Fitting a minibinder to a PqqD family protein

The surface this binder covered was a set of strands and neighboring loops on a PqqD family protein from Micrococcales. The strands offered valines and a tyrosine among polar and charged side chains, while the loops were rich in glycine and alanine.

Target sequence: MTIQLKRGVVFSEADGQSVLTGAGRRAAYYRLNEVGTISLGLMLEGASADAAAEIVSERYSVGVDQVRADIGALVDDLRAADLIRAPKR

Starting binder, 91 residues: MSKTEYELDKLIKTIKKKKKFSSEEIKEIIKKMKEIVKNSKISKDEKKSLLSWLEEMEDKLIKIPKDEENPDGFIALLLISIALALRELIN

The two are predicted to dock like this:
Amino acid sequence: MTIQLKRGVVFSEADGQSVLTGAGRRAAYYRLNEVGTISLGLMLEGASADAAAEIVSERYSVGVDQVRADIGALVDDLRAADLIRAPKR
Amino acid sequence: MSKTEYELDKLIKTIKKKKKFSSEEIKEIIKKMKEIVKNSKISKDEKKSLLSWLEEMEDKLIKIPKDEENPDGFIALLLISIALALRELIN
Repeated sequence: MTIQLKRGVVFSEADGQSVLTGAGRRAAYYRLNEVGTISLGLMLEGASADAAAEIVSERYSVGVDQVRADIGALVDDLRAADLIRAPKR
Repeated sequence: MSKTEYELDKLIKTIKKKKKFSSEEIKEIIKKMKEIVKNSKISKDEKKSLLSWLEEMEDKLIKIPKDEENPDGFIALLLISIALALRELIN
């Protein structure tokens, strides 16, 4: 799965949190916690969802299946908010 | 660098220096962003869309709860993100 931000969508992060903003889009912004920030950042740099899940799982000692599910939900939310392009699984 | 890029970058630097944001300061920052949009070369329809969006963002920024952990940090992050989004769309 490859993720790209739509035109005009900006990913900004500070202090373990982040936000996606897309001027003129339906969702004014989308806030992410620390885990979501790392996961999305990895995928925007080219990691697959599975690769991101493995890295996050190891870093935070969380089951990989739980991280994979959380990433899937995140991607679904961002797609519904018209913030990213990502094919369905 | 265009005039609108310069003004947005200057605004971002100002936001980064602030540690607290009053509602009045948020409104003033958003007003500056609206003026940058009004003075840009994008279409009339795009200006209308962005100005409406900035009003929505202003309302959301003012309503960020004070009992959040580090609300001013999130306000700054969001204001910077808004400025960067405008910078991308106006150019």

In the starting model, the binder's fourth helix lay across the strands, and its third helix met the target's stretch from Gly22 to Tyr29. All structures and outcomes here were predicted from modeled interfaces, not measured. In each round, a script made two mutations in the working design, meaning the best binder up to that point.

Round 1. For Phe74Ala with Glu88Asp, the predicted outcome against the starting design was a large loss. In the fourth helix, Phe74 had rested against target Tyr29 and Arg31, while Glu88 had only skimmed target Arg7 through Val10. The variant could not be placed reliably, so the missing aromatic ring was only a plausible cause.

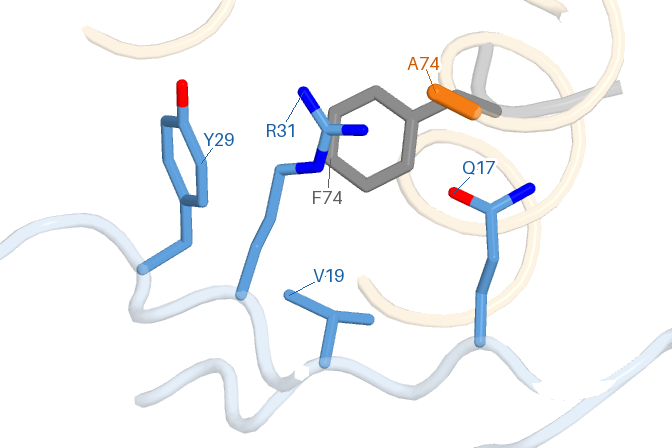
Phe74Ala beside target Val19, Tyr29 and Arg31, with the old side chain in gray, the new one in orange and target residues in blue. Only one of the repeated predictions is pictured each time, with dashes for its possible hydrogen bonds; the text goes by what most predictions agree on, which may be fewer bonds.

Round 2. With Phe74Tyr and Leu77His, modeled binding came out far weaker than for the working design. Leu77, also in the fourth helix, had nestled among target Ser12, Glu13, Gln17, Ser18 and Val19. Both mutations added polar groups that may have been costly to bury, but no dependable structure emerged to check this.

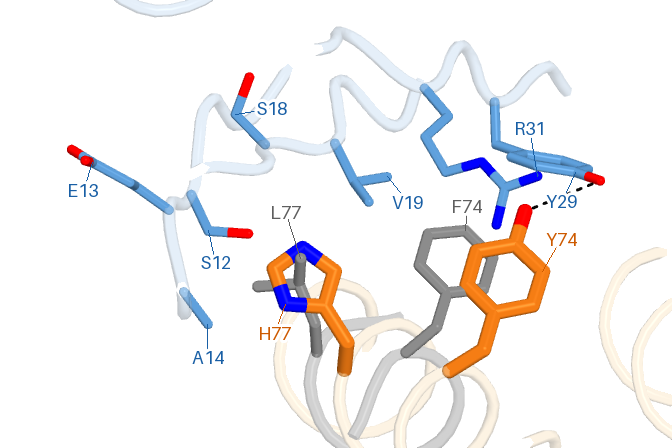
Leu77His and Phe74Tyr with target Ser12, Val19, Tyr29 and Arg31.

Round 3. Lys60Phe with Leu77Ile was flagged as probably binding far more loosely than the working design. Lys60, in the third helix, had leaned on target Ala28 and Tyr29. One mutation traded a flexible, charged chain for a ring, and the other moved a branch toward the backbone. The binding arrangement was too uncertain to show which mattered.

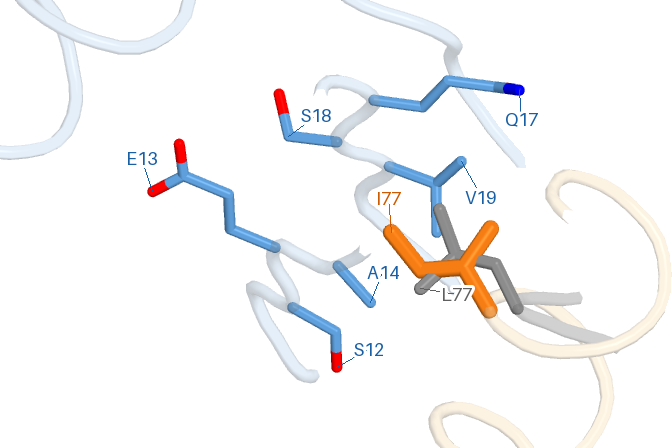
Leu77Ile among target Ser12, Glu13, Gln17 and Val19.

Round 4. Summed up in a word, the prediction for Glu88Ile with Leu89Glu was better. Near the end of the fourth helix, Ile88 grazed target Gly8 and Val10, and Glu89 kept leucine's contact with target Ala23 but not those with Arg7 and Gly8. Binder Trp53 and Ala85 gained contacts with target Thr21 and Ala23, respectively, while binder Leu78 and Ser81 lost packing against target Val19 and Thr21. Exchanging the greasy and charged positions may have seated the helix more comfortably. Both mutations were carried forward.

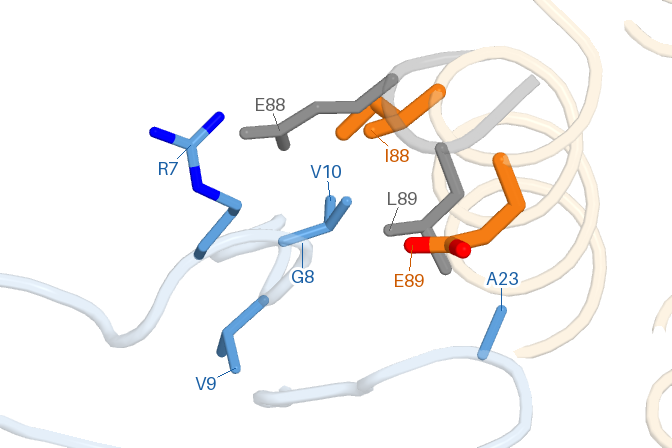
Leu89Glu and Glu88Ile near target Arg7, Gly8, Val10 and Ala23.

Round 5. The model suggested that Ser23Lys with Ala85Val left affinity higher than before. Binder position 23, in the second helix, had no lasting target contact either way. In the fourth helix, Ala85 had met only target Ala23, whereas valine also reached Val10, Thr21 and Gly22. Filling that space probably helped, although it was not tested alone. Binder Leu50 and Trp53 lost contact with target Ala23 and Gly24, respectively, and binder Ser81 lost a hydrogen bond to target Thr21. Both mutations joined the working design.

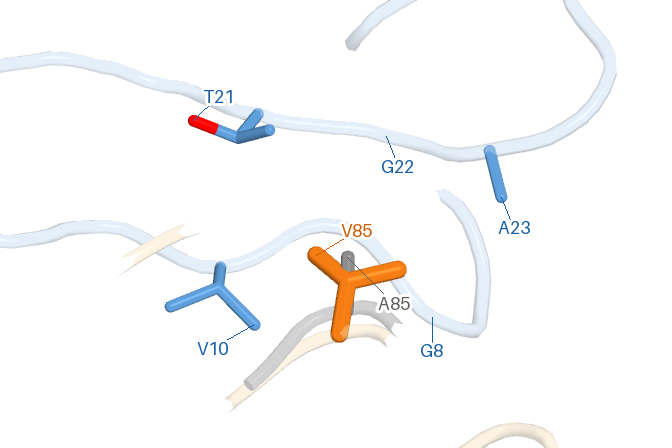
Ala85Val with target Val10, Thr21, Gly22 and Ala23.

Round 6. The Gly73Lys and Leu78Phe mutations reduced predicted affinity. In the fourth helix, Lys73 merely brushed target Asp15 and Gln17, forming no salt bridge. Phe78 lay against target Tyr29 as leucine had, so its extra bulk found no new partner.

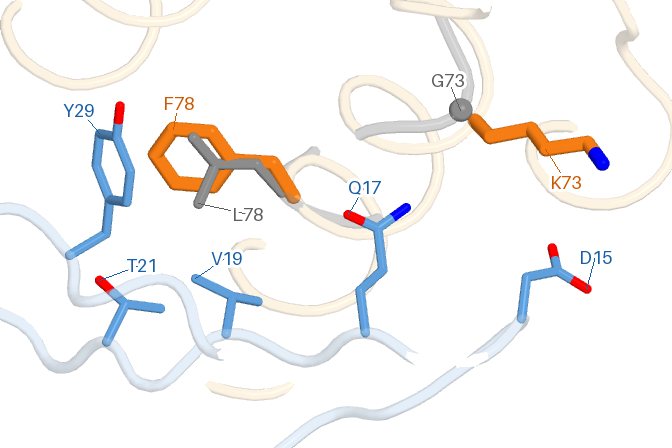
Leu78Phe and Gly73Lys with target Asp15, Gln17 and Tyr29.

Round 7. For Asn70Asp with Leu78Phe, the computed outcome against the working design was a loss. Binder loop position 70 had no persistent target contact before or after, and Phe78 again met target Tyr29. Two losses sharing Leu78Phe suggested that the rigid ring fitted less well than leucine.

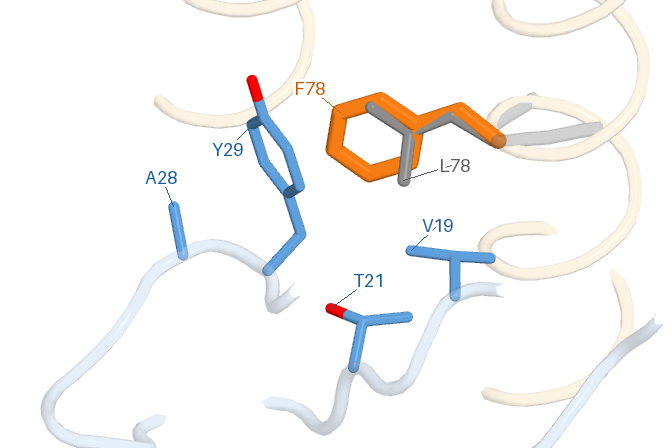
Leu78Phe near target Val19, Thr21, Ala28 and Tyr29.

Round 8. With Gly73Phe and Glu89Gln, predicted binding came out much weaker. Where glycine had grazed target Gln17, Phe73 pressed against Ala14, Asp15 and Gln17, and Gln89 settled more firmly on target Ala23. Binder Leu77, however, lost target Glu13, so the new ring may have disturbed its neighbor's fit.

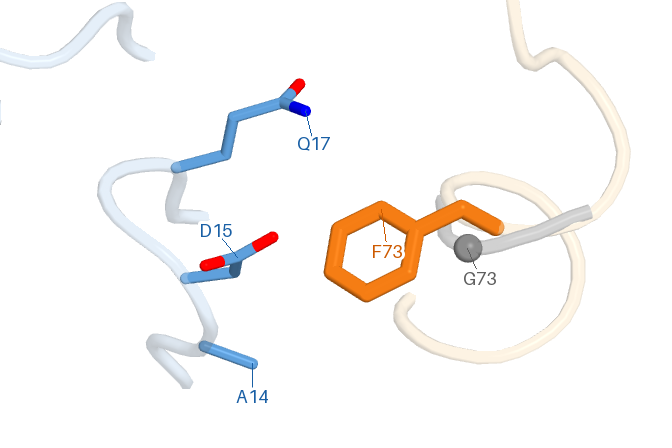
Gly73Phe beside target Ala14, Asp15 and Gln17.

Round 9. Leu84Ile with Glu89Arg was flagged in the model as probably far looser than the working design. Ile84, in the fourth helix, retained leucine's contact with target Val10, and Arg89 hydrogen-bonded to the backbone of target Ala23. The third helix also picked up target Ala27. These contacts did not explain the loss.

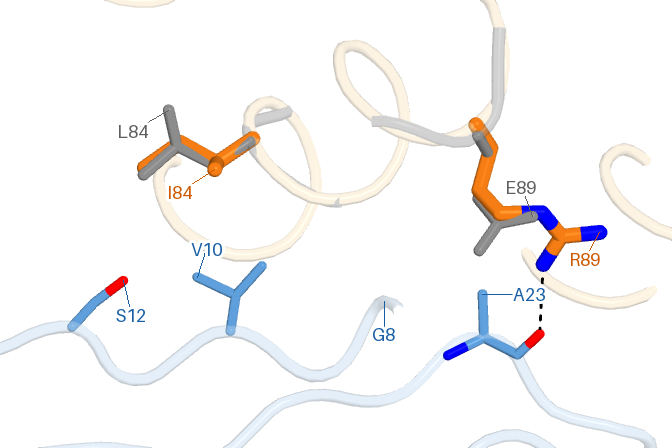
Leu84Ile and Glu89Arg with target Gly8, Val10, Ser12 and Ala23.

Round 10. In brief, the prediction for Glu68His with Ile88Leu was far worse. Glu68, in a binder loop, had formed a salt bridge with target Arg31, which histidine replaced with a hydrogen bond. Leu88 sat against target Gly8 as isoleucine had, leaving the lost charge pairing as the likelier cause.

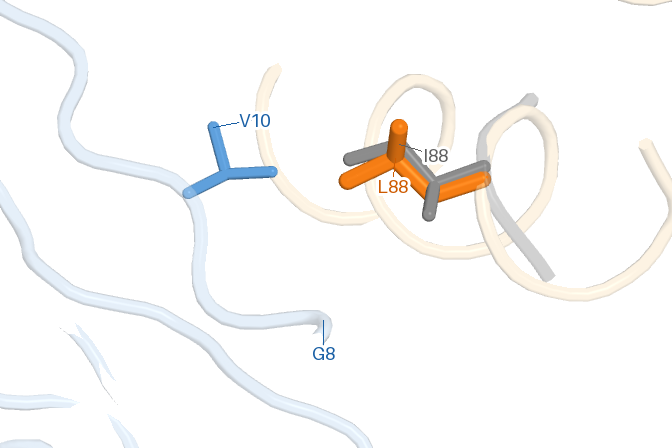
Ile88Leu next to target Gly8 and Val10.

Round 11. The model suggested that Glu56Met with Phe74Val left affinity far lower than before. In the working design, Phe74 spanned target Val19, Tyr29 and Arg31, but valine reached only Arg31. In the third helix, Met56 exchanged a faint touch on target Arg26 for contact with Ala28, apparently too little to compensate.

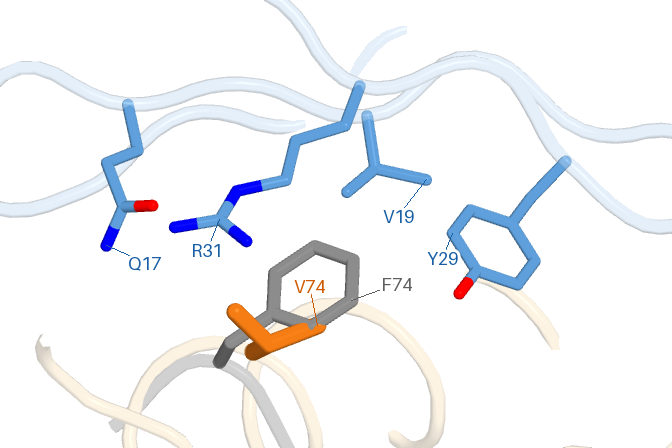
Phe74Val with target Val19, Tyr29 and Arg31.

Round 12. The Phe74Met and Glu89Pro mutations sharply reduced expected affinity, and no trustworthy complex emerged. Methionine lacked the flat ring that had covered target Tyr29 and its neighbors, and proline may have distorted the helix end near target Ala23. Either could have contributed.

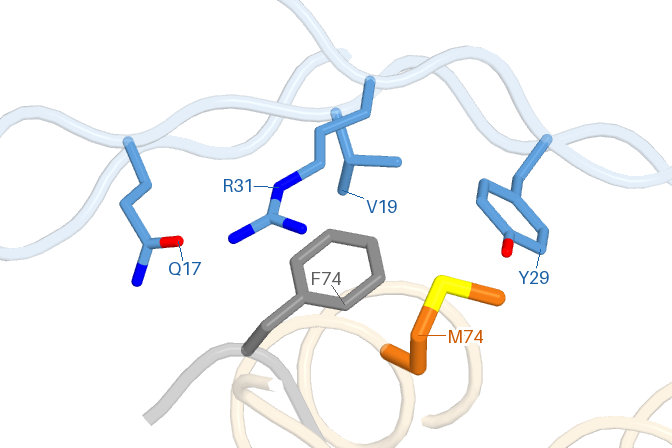
Phe74Met, laid onto the working design's pose, near target Val19, Tyr29 and Arg31.

Round 13. For Leu77Ile with Leu78Phe, the predicted outcome was a large loss. Ile77 kept target Gln17 and Val19 and added Ala14, but gave up Ser12, Glu13 and Ser18, while Phe78 stayed on target Tyr29. Since isoleucine and leucine are the same size, shape seemed to matter at 77, though Phe78 may have shared the blame.

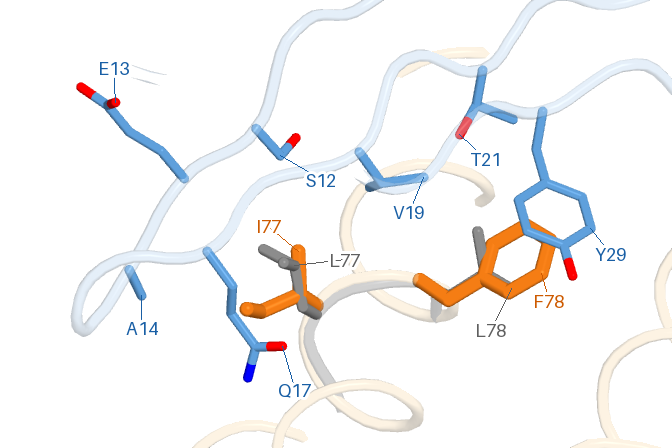
Leu77Ile and Leu78Phe with target Ser12, Ala14, Val19 and Tyr29.

Round 14. With Glu56Gln and Leu77Ser, computed binding came out far weaker. Ser77 made hydrogen bonds to target Ser12 and Gln17 but lost leucine's contacts with Glu13, Ser18 and Val19. Gln56 reached target Ala27. The new polar bonds apparently could not replace leucine's broad nonpolar cover.

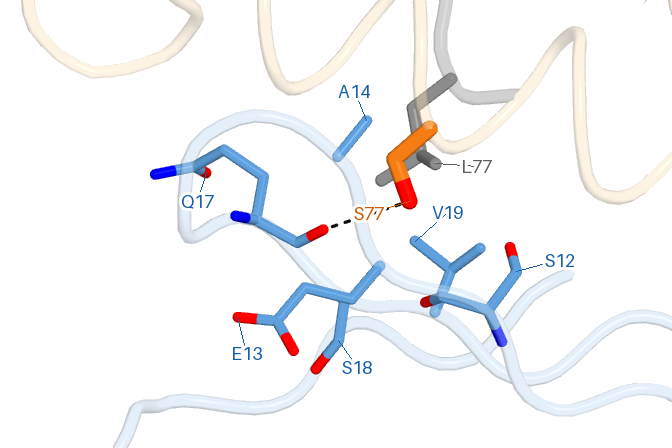
Leu77Ser among target Ser12, Ala14, Gln17 and Val19.

Round 15. Trp53Met with Glu89Ser was flagged as probably looser in the model. In the third helix, tryptophan had covered target Gly22 and Ala23, whereas methionine met Ala23 and Ala27. Ser89 had no lasting contact, binder Val85 lost target Ala23, and the salt bridge to target Arg31 disappeared, so the cost may have been spread across the interface.

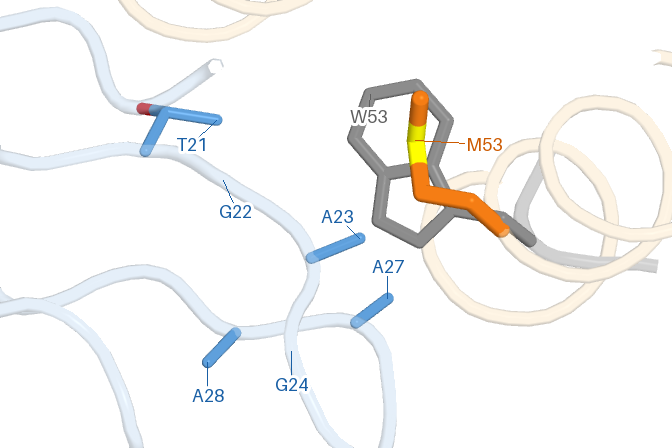
Trp53Met beside target Gly22, Ala23 and Ala27.

Round 16. Put briefly, the prediction for Phe74Ile with Leu84Gln was much worse. Like valine, Ile74 held only target Arg31, although binder Leu78 picked up target Val19. Gln84 set a polar amide beside the target's nonpolar Val10. Both mutations plausibly weakened hydrophobic packing.

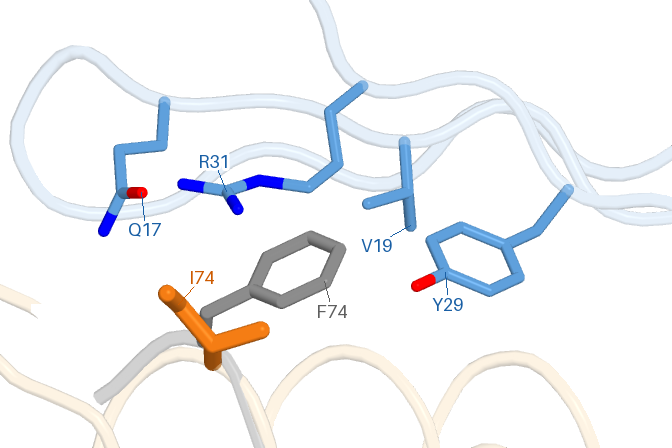
Phe74Ile near target Val19, Tyr29 and Arg31.

Round 17. The model suggested that Phe74Tyr with Leu77Val left affinity much lower. Tyr74 stayed against target Tyr29 and Arg31 and hydrogen-bonded to the former, but lost Val19. Val77 traded target Ser18 for Ala14. So much contact survived that the size of the drop was hard to explain.

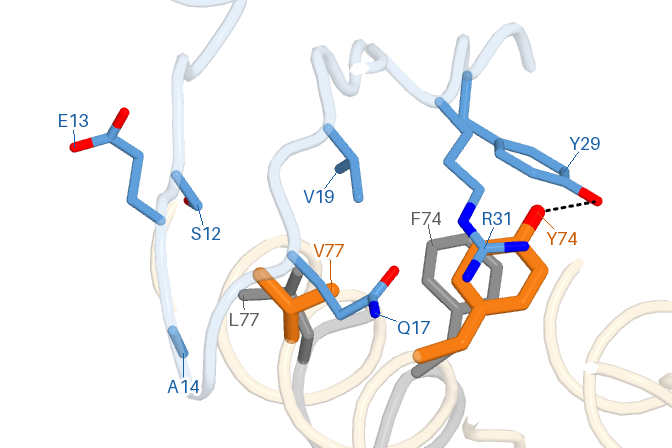
Leu77Val and Phe74Tyr with target Ala14, Val19, Tyr29 and Arg31.

Round 18. The Asn70His and Leu84Tyr mutations lowered predicted affinity. Tyr84 remained on target Val10, and His70 came just within reach of target Arg31. That arginine gained a hydrogen bond to the backbone of binder Glu69 but lost its salt bridge with binder Glu68, possibly a poor exchange. Binder Lys60 also slipped off target Tyr29.

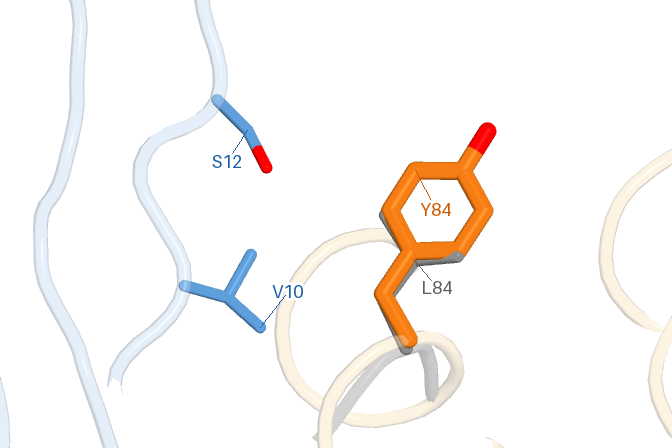
Leu84Tyr next to target Val10 and Ser12.

Round 19. For Phe74Val with Leu78Val, the modeled outcome was a large loss. Val74 again kept target Arg31 without Val19 or Tyr29, while Val78 still touched target Tyr29. Shortening both side chains probably left this hydrophobic patch poorly covered.

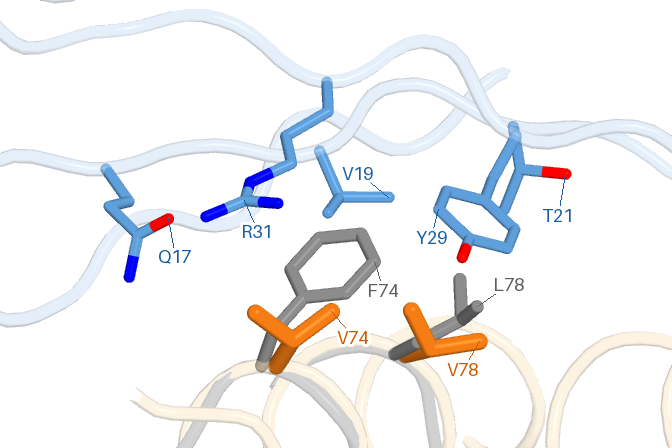
Phe74Val and Leu78Val with target Val19, Tyr29 and Arg31.

The best design overall came from round 5 and carried Ser23Lys, Ala85Val, Glu88Ile and Leu89Glu. It was predicted to bind far better than the start, and its interface was modeled with confidence.

Final sequence: MSKTEYELDKLIKTIKKKKKFSKEEIKEIIKKMKEIVKNSKISKDEKKSLLSWLEEMEDKLIKIPKDEENPDGFIALLLISIALVLRIEIN

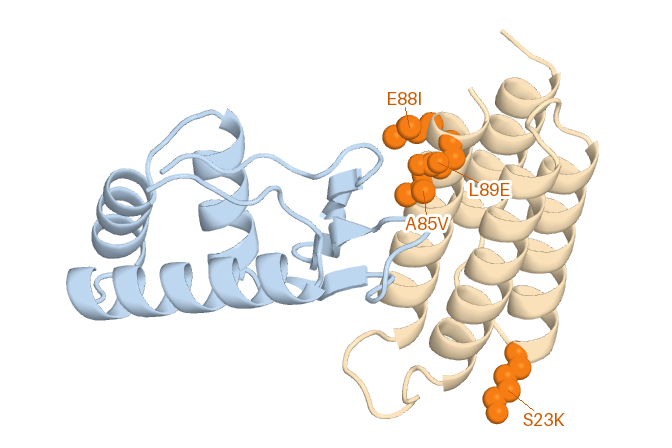
The final complex, with the target in pale blue, the binder in pale orange and side chains that differ from the start as orange spheres.

For this target, the predictions favored a closely fitted hydrophobic face on the binder's fourth helix. That meant phenylalanine at 74 over target Val19, Tyr29 and Arg31, leucine at 77 across the strands bearing target Ser12 and Val19, and valine at 85 between target Val10 and Ala23. Leucines at 78 and 84 covered target Tyr29 and Val10, and isoleucine at 88, paired with glutamate at 89, met target Gly8. Around that face, binder Trp53 lay over target Gly22 and Ala23, binder Met57 and Lys60 met target Ala28 and Tyr29, binder Ser81 hydrogen-bonded to target Ser12, and the binder's acidic Glu68 paired with target Arg31.

Because mutations came in pairs, each single-position preference remained an inference. With that caution, the predictions favored avoiding smaller or more polar residues at 74, polar or beta-branched ones at 77, added bulk at 73 and 78, and changes that broke the salt bridge. Extra hydrogen bonds did not rescue any variant that gave up packing at 74 or 77.